The target is a MarR-type helix-turn-helix domain protein from Paenibacillaceae. The site lies mainly along a helix near its C-terminus, where exposed aliphatic side chains sit among polar and charged ones.

Target sequence: MKEVSTISTCHTEDLLYLLMHLNKHIATRFERCAGVSPNRLELLCKLTGGEISQSDLQKAVSIDPAAVTRHVQQLEAEGILLRTRCENDNRITLVQLTEAGKSKVAAFKAEKDQFMEKLQADLTESERLVLVQALQKLNSQIQQMKEPGKTN

The starting design, a helical minibinder of 67 residues: SDEEIDELMRRLEEAVKASGDEGKESLAEYLISVVRRARKSGAPDAPFAIEKAREIMEMILKEIASQ

Predicted structure:
Amino acid sequence: MKEVSTISTCHTEDLLYLLMHLNKHIATRFERCAGVSPNRLELLCKLTGGEISQSDLQKAVSIDPAAVTRHVQQLEAEGILLRTRCENDNRITLVQLTEAGKSKVAAFKAEKDQFMEKLQADLTESERLVLVQALQKLNSQIQQMKEPGKTN
Amino acid sequence: SDEEIDELMRRLEEAVKASGDEGKESLAEYLISVVRRARKSGAPDAPFAIEKAREIMEMILKEIASQ
């Protein structure tokens, strides 16, 4: 009577699964190789340009603001960055790399470059460019799609 | 033309910096390096690499302009 919906077997070659699994594997392997998450590295790279307010740092990254606050606190405890108050307005928290932090960022960047070189070793530059273009197109499409939970 | 691509790269650098998007800044840096290496090398695939990089740079600029 009722039609039983048959769910196809999960195919690892399915584009959606390939993208999801690749992203997970890259994040896991990068953390093991570099000793720092991609999110932490993004924050540290923004600080290489010099001192910035915590508010501006939060706006400059694509990380949830609460997560940014936790990362800043952890990095300060590790001696990689420091927070100070702006002399002209003590409601403003300024963030900058310590000298140890600058050295750590340089090391992280070198590890990232080595990881990416190994990851892409079997890709030609033409293949890399085609892949980049395809990913940019997919990203554009997903940004145009209606978000779940919006009015319908 | 080389002049059109040079202008595109300049516009891209300005736009991604103004956007504050680290991912777009990193991608722009890569694409510009591709164009510069392809011009210097003169390899048989250089025209393809330059044209593909141009297409991607225009996609990024269009995305930024739509924000």

Every structure and outcome here is a computed prediction, with no binding measurements behind it.

At the start, the binder's second helix lays Leu27 against target Val132 and Gln136, and Tyr30 and Val34 against target Leu129, while Arg37 pairs with target Glu125. From its third helix, Phe48, Lys52, Glu55, Ile56 and Met59 cover the target from Ser126 to Lys137. Off to one side, binder Gly20 and Glu22 engage target Lys46. Each variant is made from, and compared with, the best design so far, which we will call the parent.

Isoleucine in place of Tyr30, on the binder's second helix, is predicted to be severely damaging. The tyrosine rests on target Leu129, and after the swap the binder can no longer be placed reliably. A shorter, beta-branched side chain probably cannot cover the leucine as the ring does.

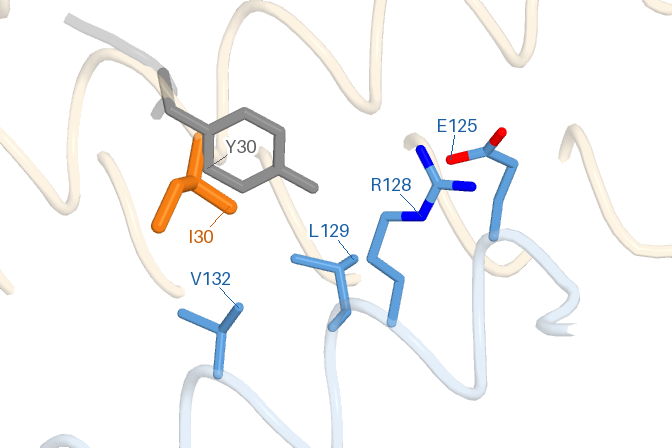
Isoleucine (orange) in place of binder Tyr30 (gray), with target Glu125, Arg128, Leu129 and Val132 in blue. Each close-up shows one of several predicted models, with close polar atoms joined by dashes; some don't hold up in repeat predictions, and the text doesn't count them.

Aspartate in place of Glu25, on the same helix, is predicted to be harmless but no improvement. Neither acid holds a lasting contact with the target in this parent, so shortening the side chain has little to disturb. Glutamate stays.

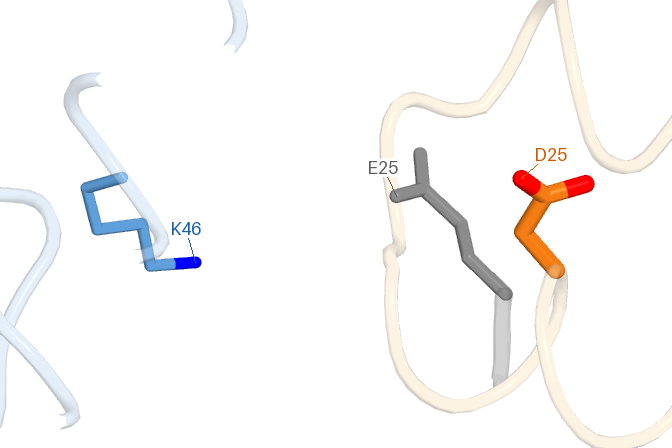
Aspartate in place of binder Glu25, shown with target Lys46.

Leucine in place of Glu55, on the third helix, underperforms in silico. The glutamate hydrogen-bonds to target Gln133, which a leucine side chain cannot do, and the variant has no well-defined position on the target. This suggests that the glutamine's amide is better served by a polar partner.

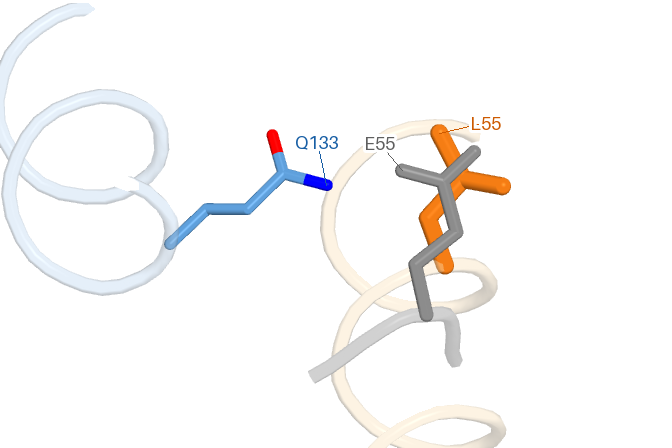
Leucine in place of binder Glu55, beside target Gln133.

Leucine in place of Asp45 together with tryptophan in place of Glu55 is computed to be strongly unfavorable. In the parent's third helix, Asp45 only grazes target Ser126, while Glu55 bonds to target Gln133. The variant gives no convincing complex. A bulky ring may suit that polar contact poorly, but the two swaps' effects cannot be separated.

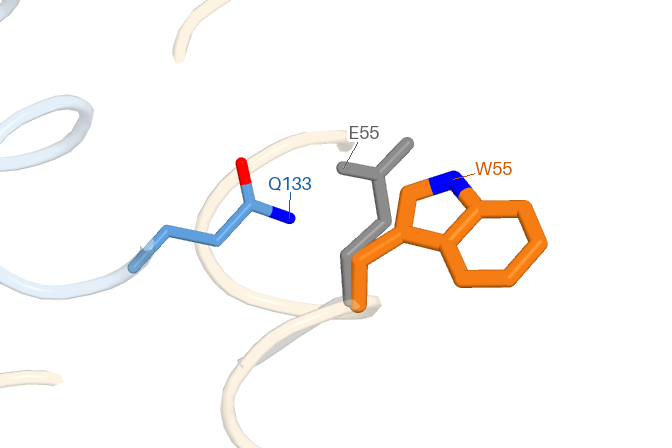
Tryptophan in place of binder Glu55 near target Gln133, with the variant superposed on the parent's pose.

Leucine in place of Ala49, also on the third helix, is predicted to be advantageous. Where alanine scarcely reaches target Leu129, leucine settles against it and against target Glu125 and Ser126. The longer side chain seems to fill spare room between the helices, enough to outweigh the loss of binder Leu27's contact with target Gln136. This variant becomes the parent.

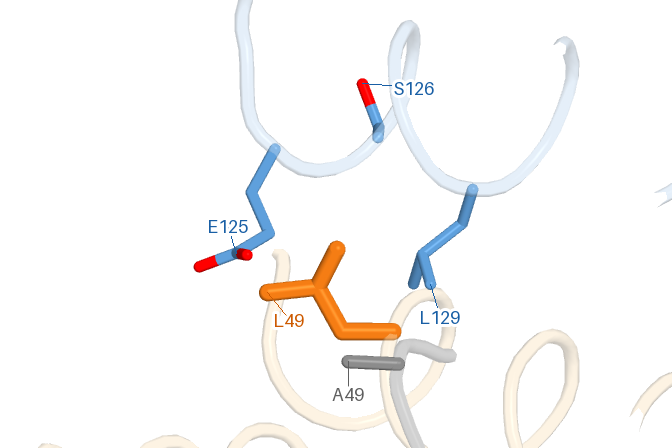
Leucine in place of binder Ala49, with target Glu125, Ser126 and Leu129.

With arginine in place of Leu49 and tyrosine in place of Ile56, the design is far less likely to bind, by the model. Both original side chains lie against target Leu129, and Ile56 also meets target Val132 and Gln133. No dependable arrangement emerges for the variant. A charge beside the target's leucine, a ring crowded into the middle of the interface, or both could be responsible.

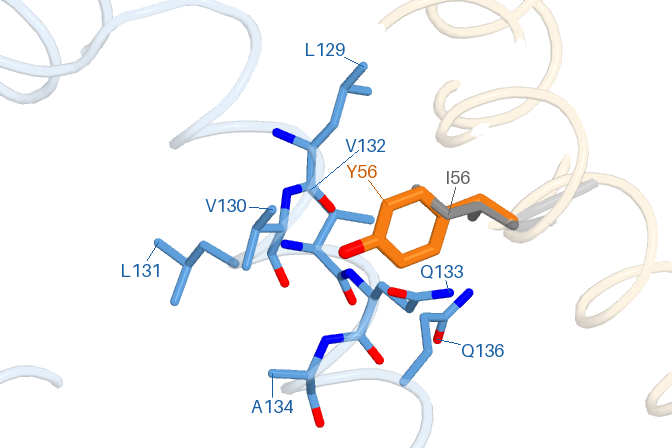
Tyrosine in place of binder Ile56, overlaid on the parent's pose, with target residues including Leu129, Val132, Gln133 and Gln136.

Glutamine in place of Glu63, near the end of the third helix, is predicted to be tolerated. The glutamate brushes target Asn139 and Gln143, whereas the glutamine hydrogen-bonds to target Gln136. That bond brings no clear gain, perhaps because water competes for it at the rim, and the swap is not kept.

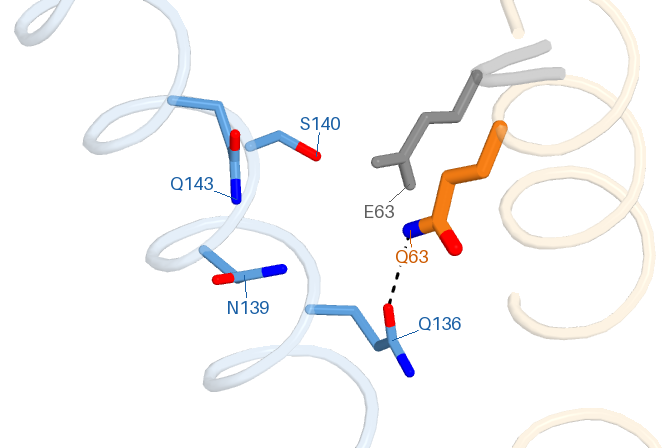
Glutamine in place of binder Glu63, with target Gln136, Asn139, Ser140 and Gln143.

Alanine in place of Phe48 is computed to be neutral. Removing this third-helix ring gives up its contacts with target Ser126 and Val130, while binder Leu27 regains target Gln136 and binder Met59 picks up target Gln133. Either the ring contributes little or these adjustments make up for it. The parent is unchanged.

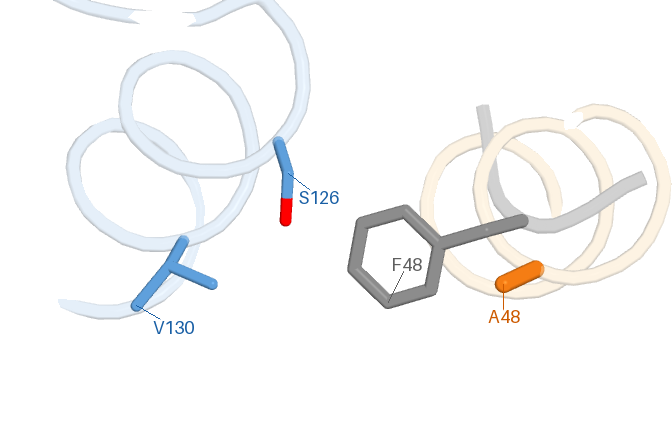
Alanine in place of binder Phe48, opposite target Ser126 and Val130.

Phenylalanine in place of Glu22 and histidine in place of Gly23, at the start of the second helix, leave the prediction about where it was. Neither original residue holds a steady contact in this parent, although Glu22 does in the starting design. The phenylalanine reaches target Cys45, Lys109 and Lys112, and the histidine finds no partner. The contacts do not explain why the added packing earns nothing, and neither swap is retained.

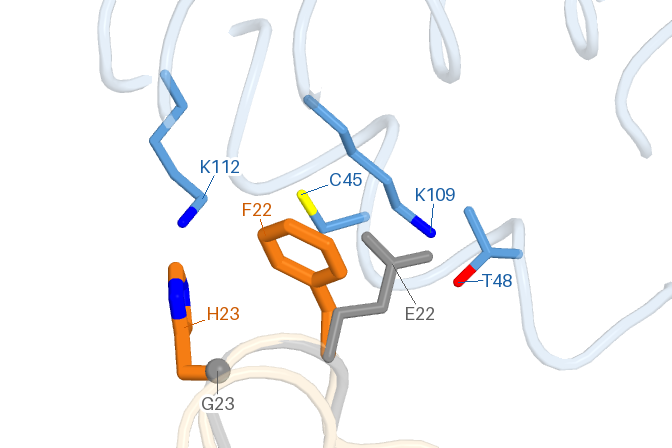
Phenylalanine and histidine in place of binder Glu22 and Gly23, with the parent overlaid on the new pose and target Cys45, Thr48, Lys109 and Lys112 drawn.

Isoleucine in place of both Leu31 and Phe48 is predicted to be harmless, without benefit. Position 31, on the second helix, only skims target Leu129 either way. Ile48 loses the ring's contacts with target Ser126 and Val130, and binder Leu49 slips off target Glu125. The phenylalanine again looks dispensable, though the parent keeps it.

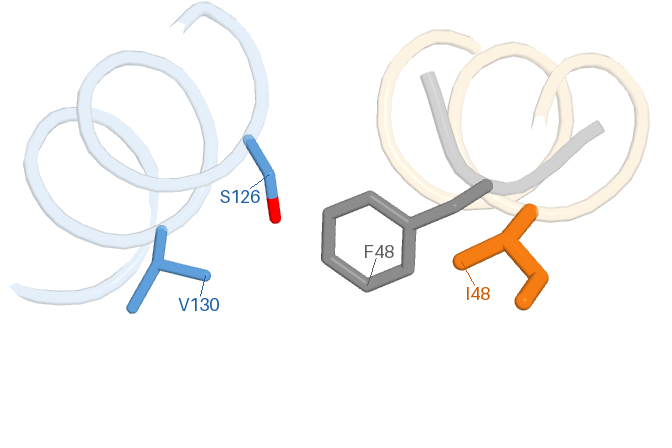
Isoleucine in place of binder Phe48, with target Ser126 and Val130.

Glutamine in place of Glu55 matches the parent in silico and is not adopted. The amide preserves the hydrogen bond to target Gln133. Set beside the leucine result, this suggests that position 55 needs hydrogen bonding more than it needs a negative charge.

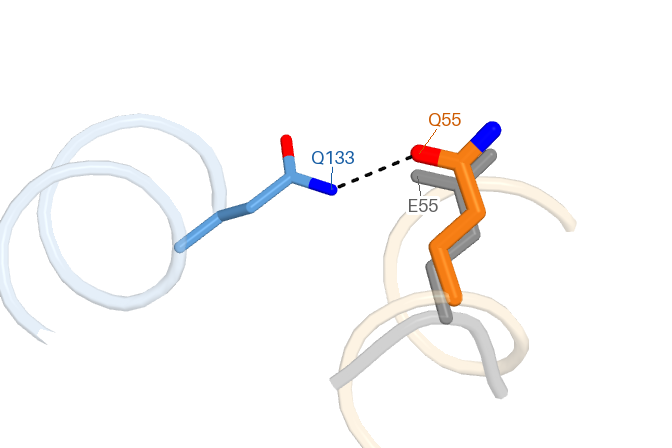
Glutamine in place of binder Glu55, next to target Gln133.

A variant with serine in place of Asp21 and tyrosine in place of Glu22 outperforms the parent in silico. Neither acid has a settled target partner. Ser21, in the loop before the second helix, just reaches target Ala60, while Tyr22 lies against target Glu42, Cys45 and Lys46 and makes a backbone-to-backbone hydrogen bond with Ala60. Binder Glu25 now forms a salt bridge with target Lys46, and binder Leu27 recovers target Gln136. The ring plausibly anchors a second patch by covering the cysteine and the aliphatic stems of its charged neighbors, though neither swap is tested alone. Both pass into the new parent.

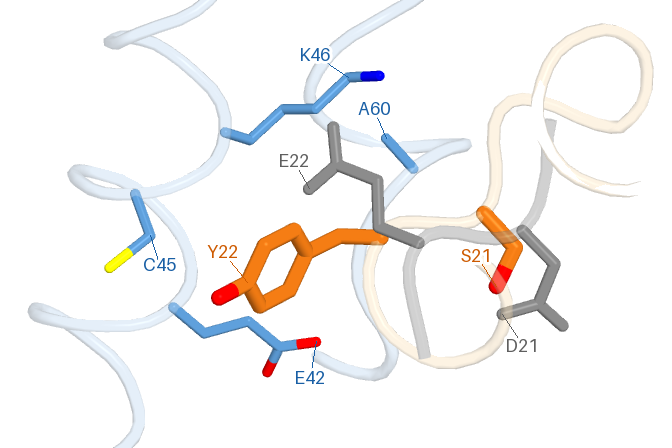
Tyrosine in place of binder Glu22 and serine in place of Asp21, with target Glu42, Cys45, Lys46 and Ala60.

Tyrosine in place of Arg37 with arginine in place of Leu49 is predicted to be very harmful. Position 37 loses its salt bridge to target Glu125, and Arg49 still meets target Glu125 and Leu129 but leaves Ser126. Farther away, the binder loses Tyr22's backbone bond and Glu25's salt bridge. Arginine at 49 is suspect, having now appeared in two badly affected variants, but each time it comes with another swap.

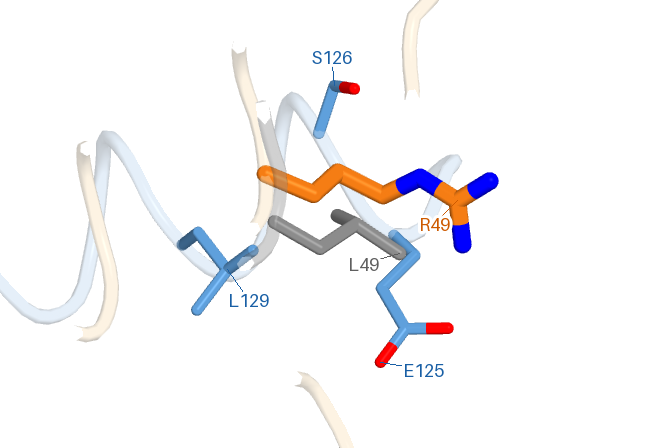
Arginine in place of binder Leu49, with target Glu125, Ser126 and Leu129.

Lysine in place of Arg37, on the second helix, is predicted to be tolerated. It keeps the positive charge but makes no stable contact with target Glu125, so the salt bridge appears expendable. Its loss alone is therefore unlikely to explain the previous result. The parent retains arginine.

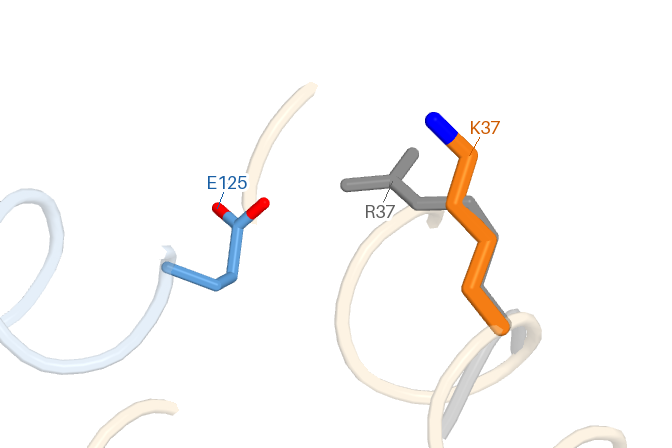
Lysine in place of binder Arg37, shown with target Glu125.

Glutamine in place of Gly20 and tyrosine in place of Ser21 are together computed to be unfavorable. The original loop residues lightly touch target Ala60, with Gly20 also near Lys46; their replacements only graze Lys46. Binder Phe48 gains contact with target Val130, but Tyr22's backbone bond to target Ala60 and Glu25's salt bridge both disappear. Larger side chains, or the loss of glycine's flexibility, may reshape the loop that positions those residues.

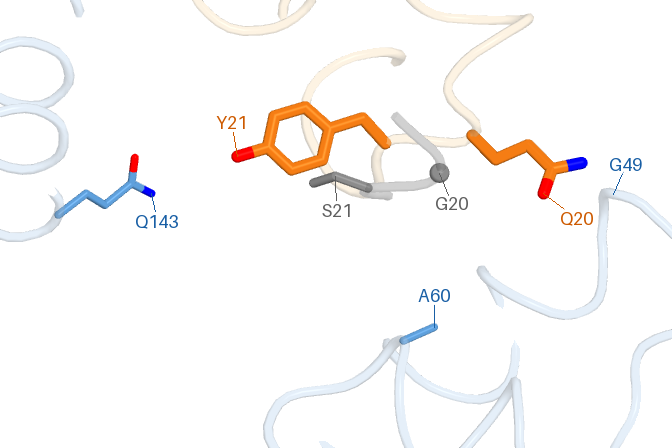
Tyrosine in place of binder Ser21 and glutamine in place of Gly20, with target Gly49, Ala60 and Gln143.

With glutamine in place of both Leu49 and Glu63, the design is about as likely to bind as the parent, by the model. Gln49 stays against target Glu125 and Leu129 but leaves Ser126, which now hydrogen-bonds to binder Asp45, while binder Phe48 gains target Val130. Position 63 trades this parent's hydrogen bond to target Gln143 for glancing contacts with Gln136 and Ser140. Reach may thus matter more than strict hydrophobicity at 49. Neither swap is carried forward.

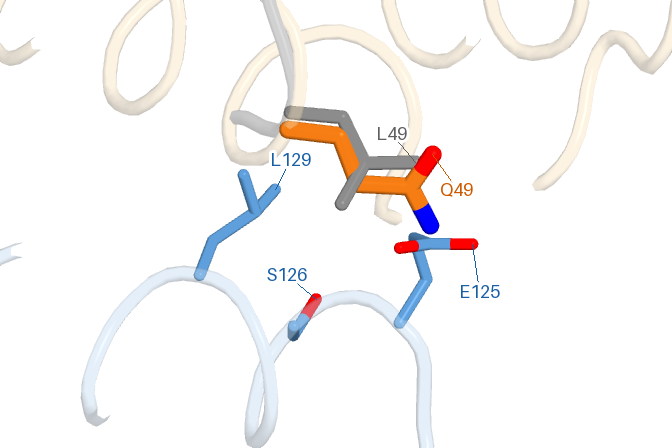
Glutamine in place of binder Leu49, with target Glu125, Ser126 and Leu129.

Glutamate in place of Asp2 makes no appreciable difference in silico. This first-helix position has no lasting target contact with either acid, and the parent stands.

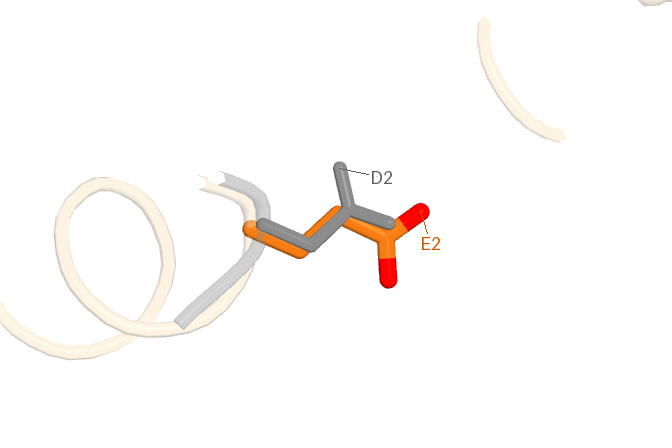
Glutamate in place of binder Asp2, with no target residue close enough to draw.

The best design overall carries serine in place of Asp21, tyrosine in place of Glu22 and leucine in place of Ala49. It far outperforms the starting design in silico, and its interface is predicted with confidence.

Final sequence: SDEEIDELMRRLEEAVKASGSYGKESLAEYLISVVRRARKSGAPDAPFLIEKAREIMEMILKEIASQ

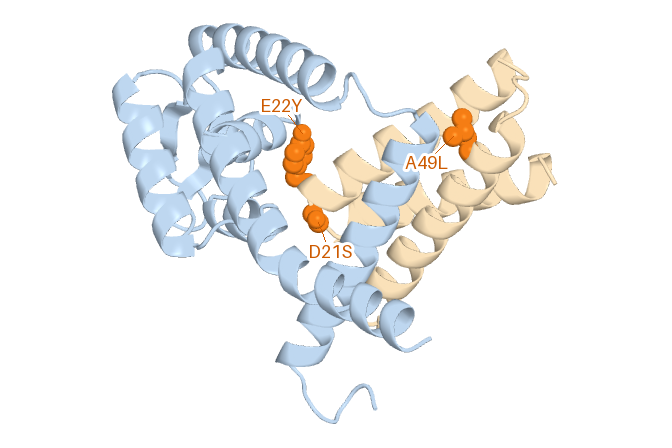
The whole final complex, with the target pale blue, the binder pale orange and the side chains that differ from the start as orange spheres.

The predictions favor a binder that surrounds target Leu129 with Tyr30, Val34, Leu49, Lys52 and Ile56, then continues along the helix with Leu27 and Met59. They prefer tyrosine to isoleucine at binder position 30, and a medium-length side chain at 49, where leucine improves on alanine and glutamine appears acceptable. Position 55 does best with a hydrogen-bonding partner for target Gln133, either glutamate or glutamine. At the second patch, around target Cys45, Lys46 and Ala60, they favor Tyr22 following a loop of small residues, Gly20 and Ser21, with Glu25 placed to meet the lysine. An aromatic ring at 22 is no guarantee, since phenylalanine paired with His23 brings no gain.

Binder positions 48 and 63 accept the swaps tried, as 37 accepts lysine. The predictions argue against hydrophobic residues at 55 and against enlarging both loop residues. They also disfavor arginine at 49 combined with tyrosine at 37 or 56, although the share of each swap in those pairs remains unresolved.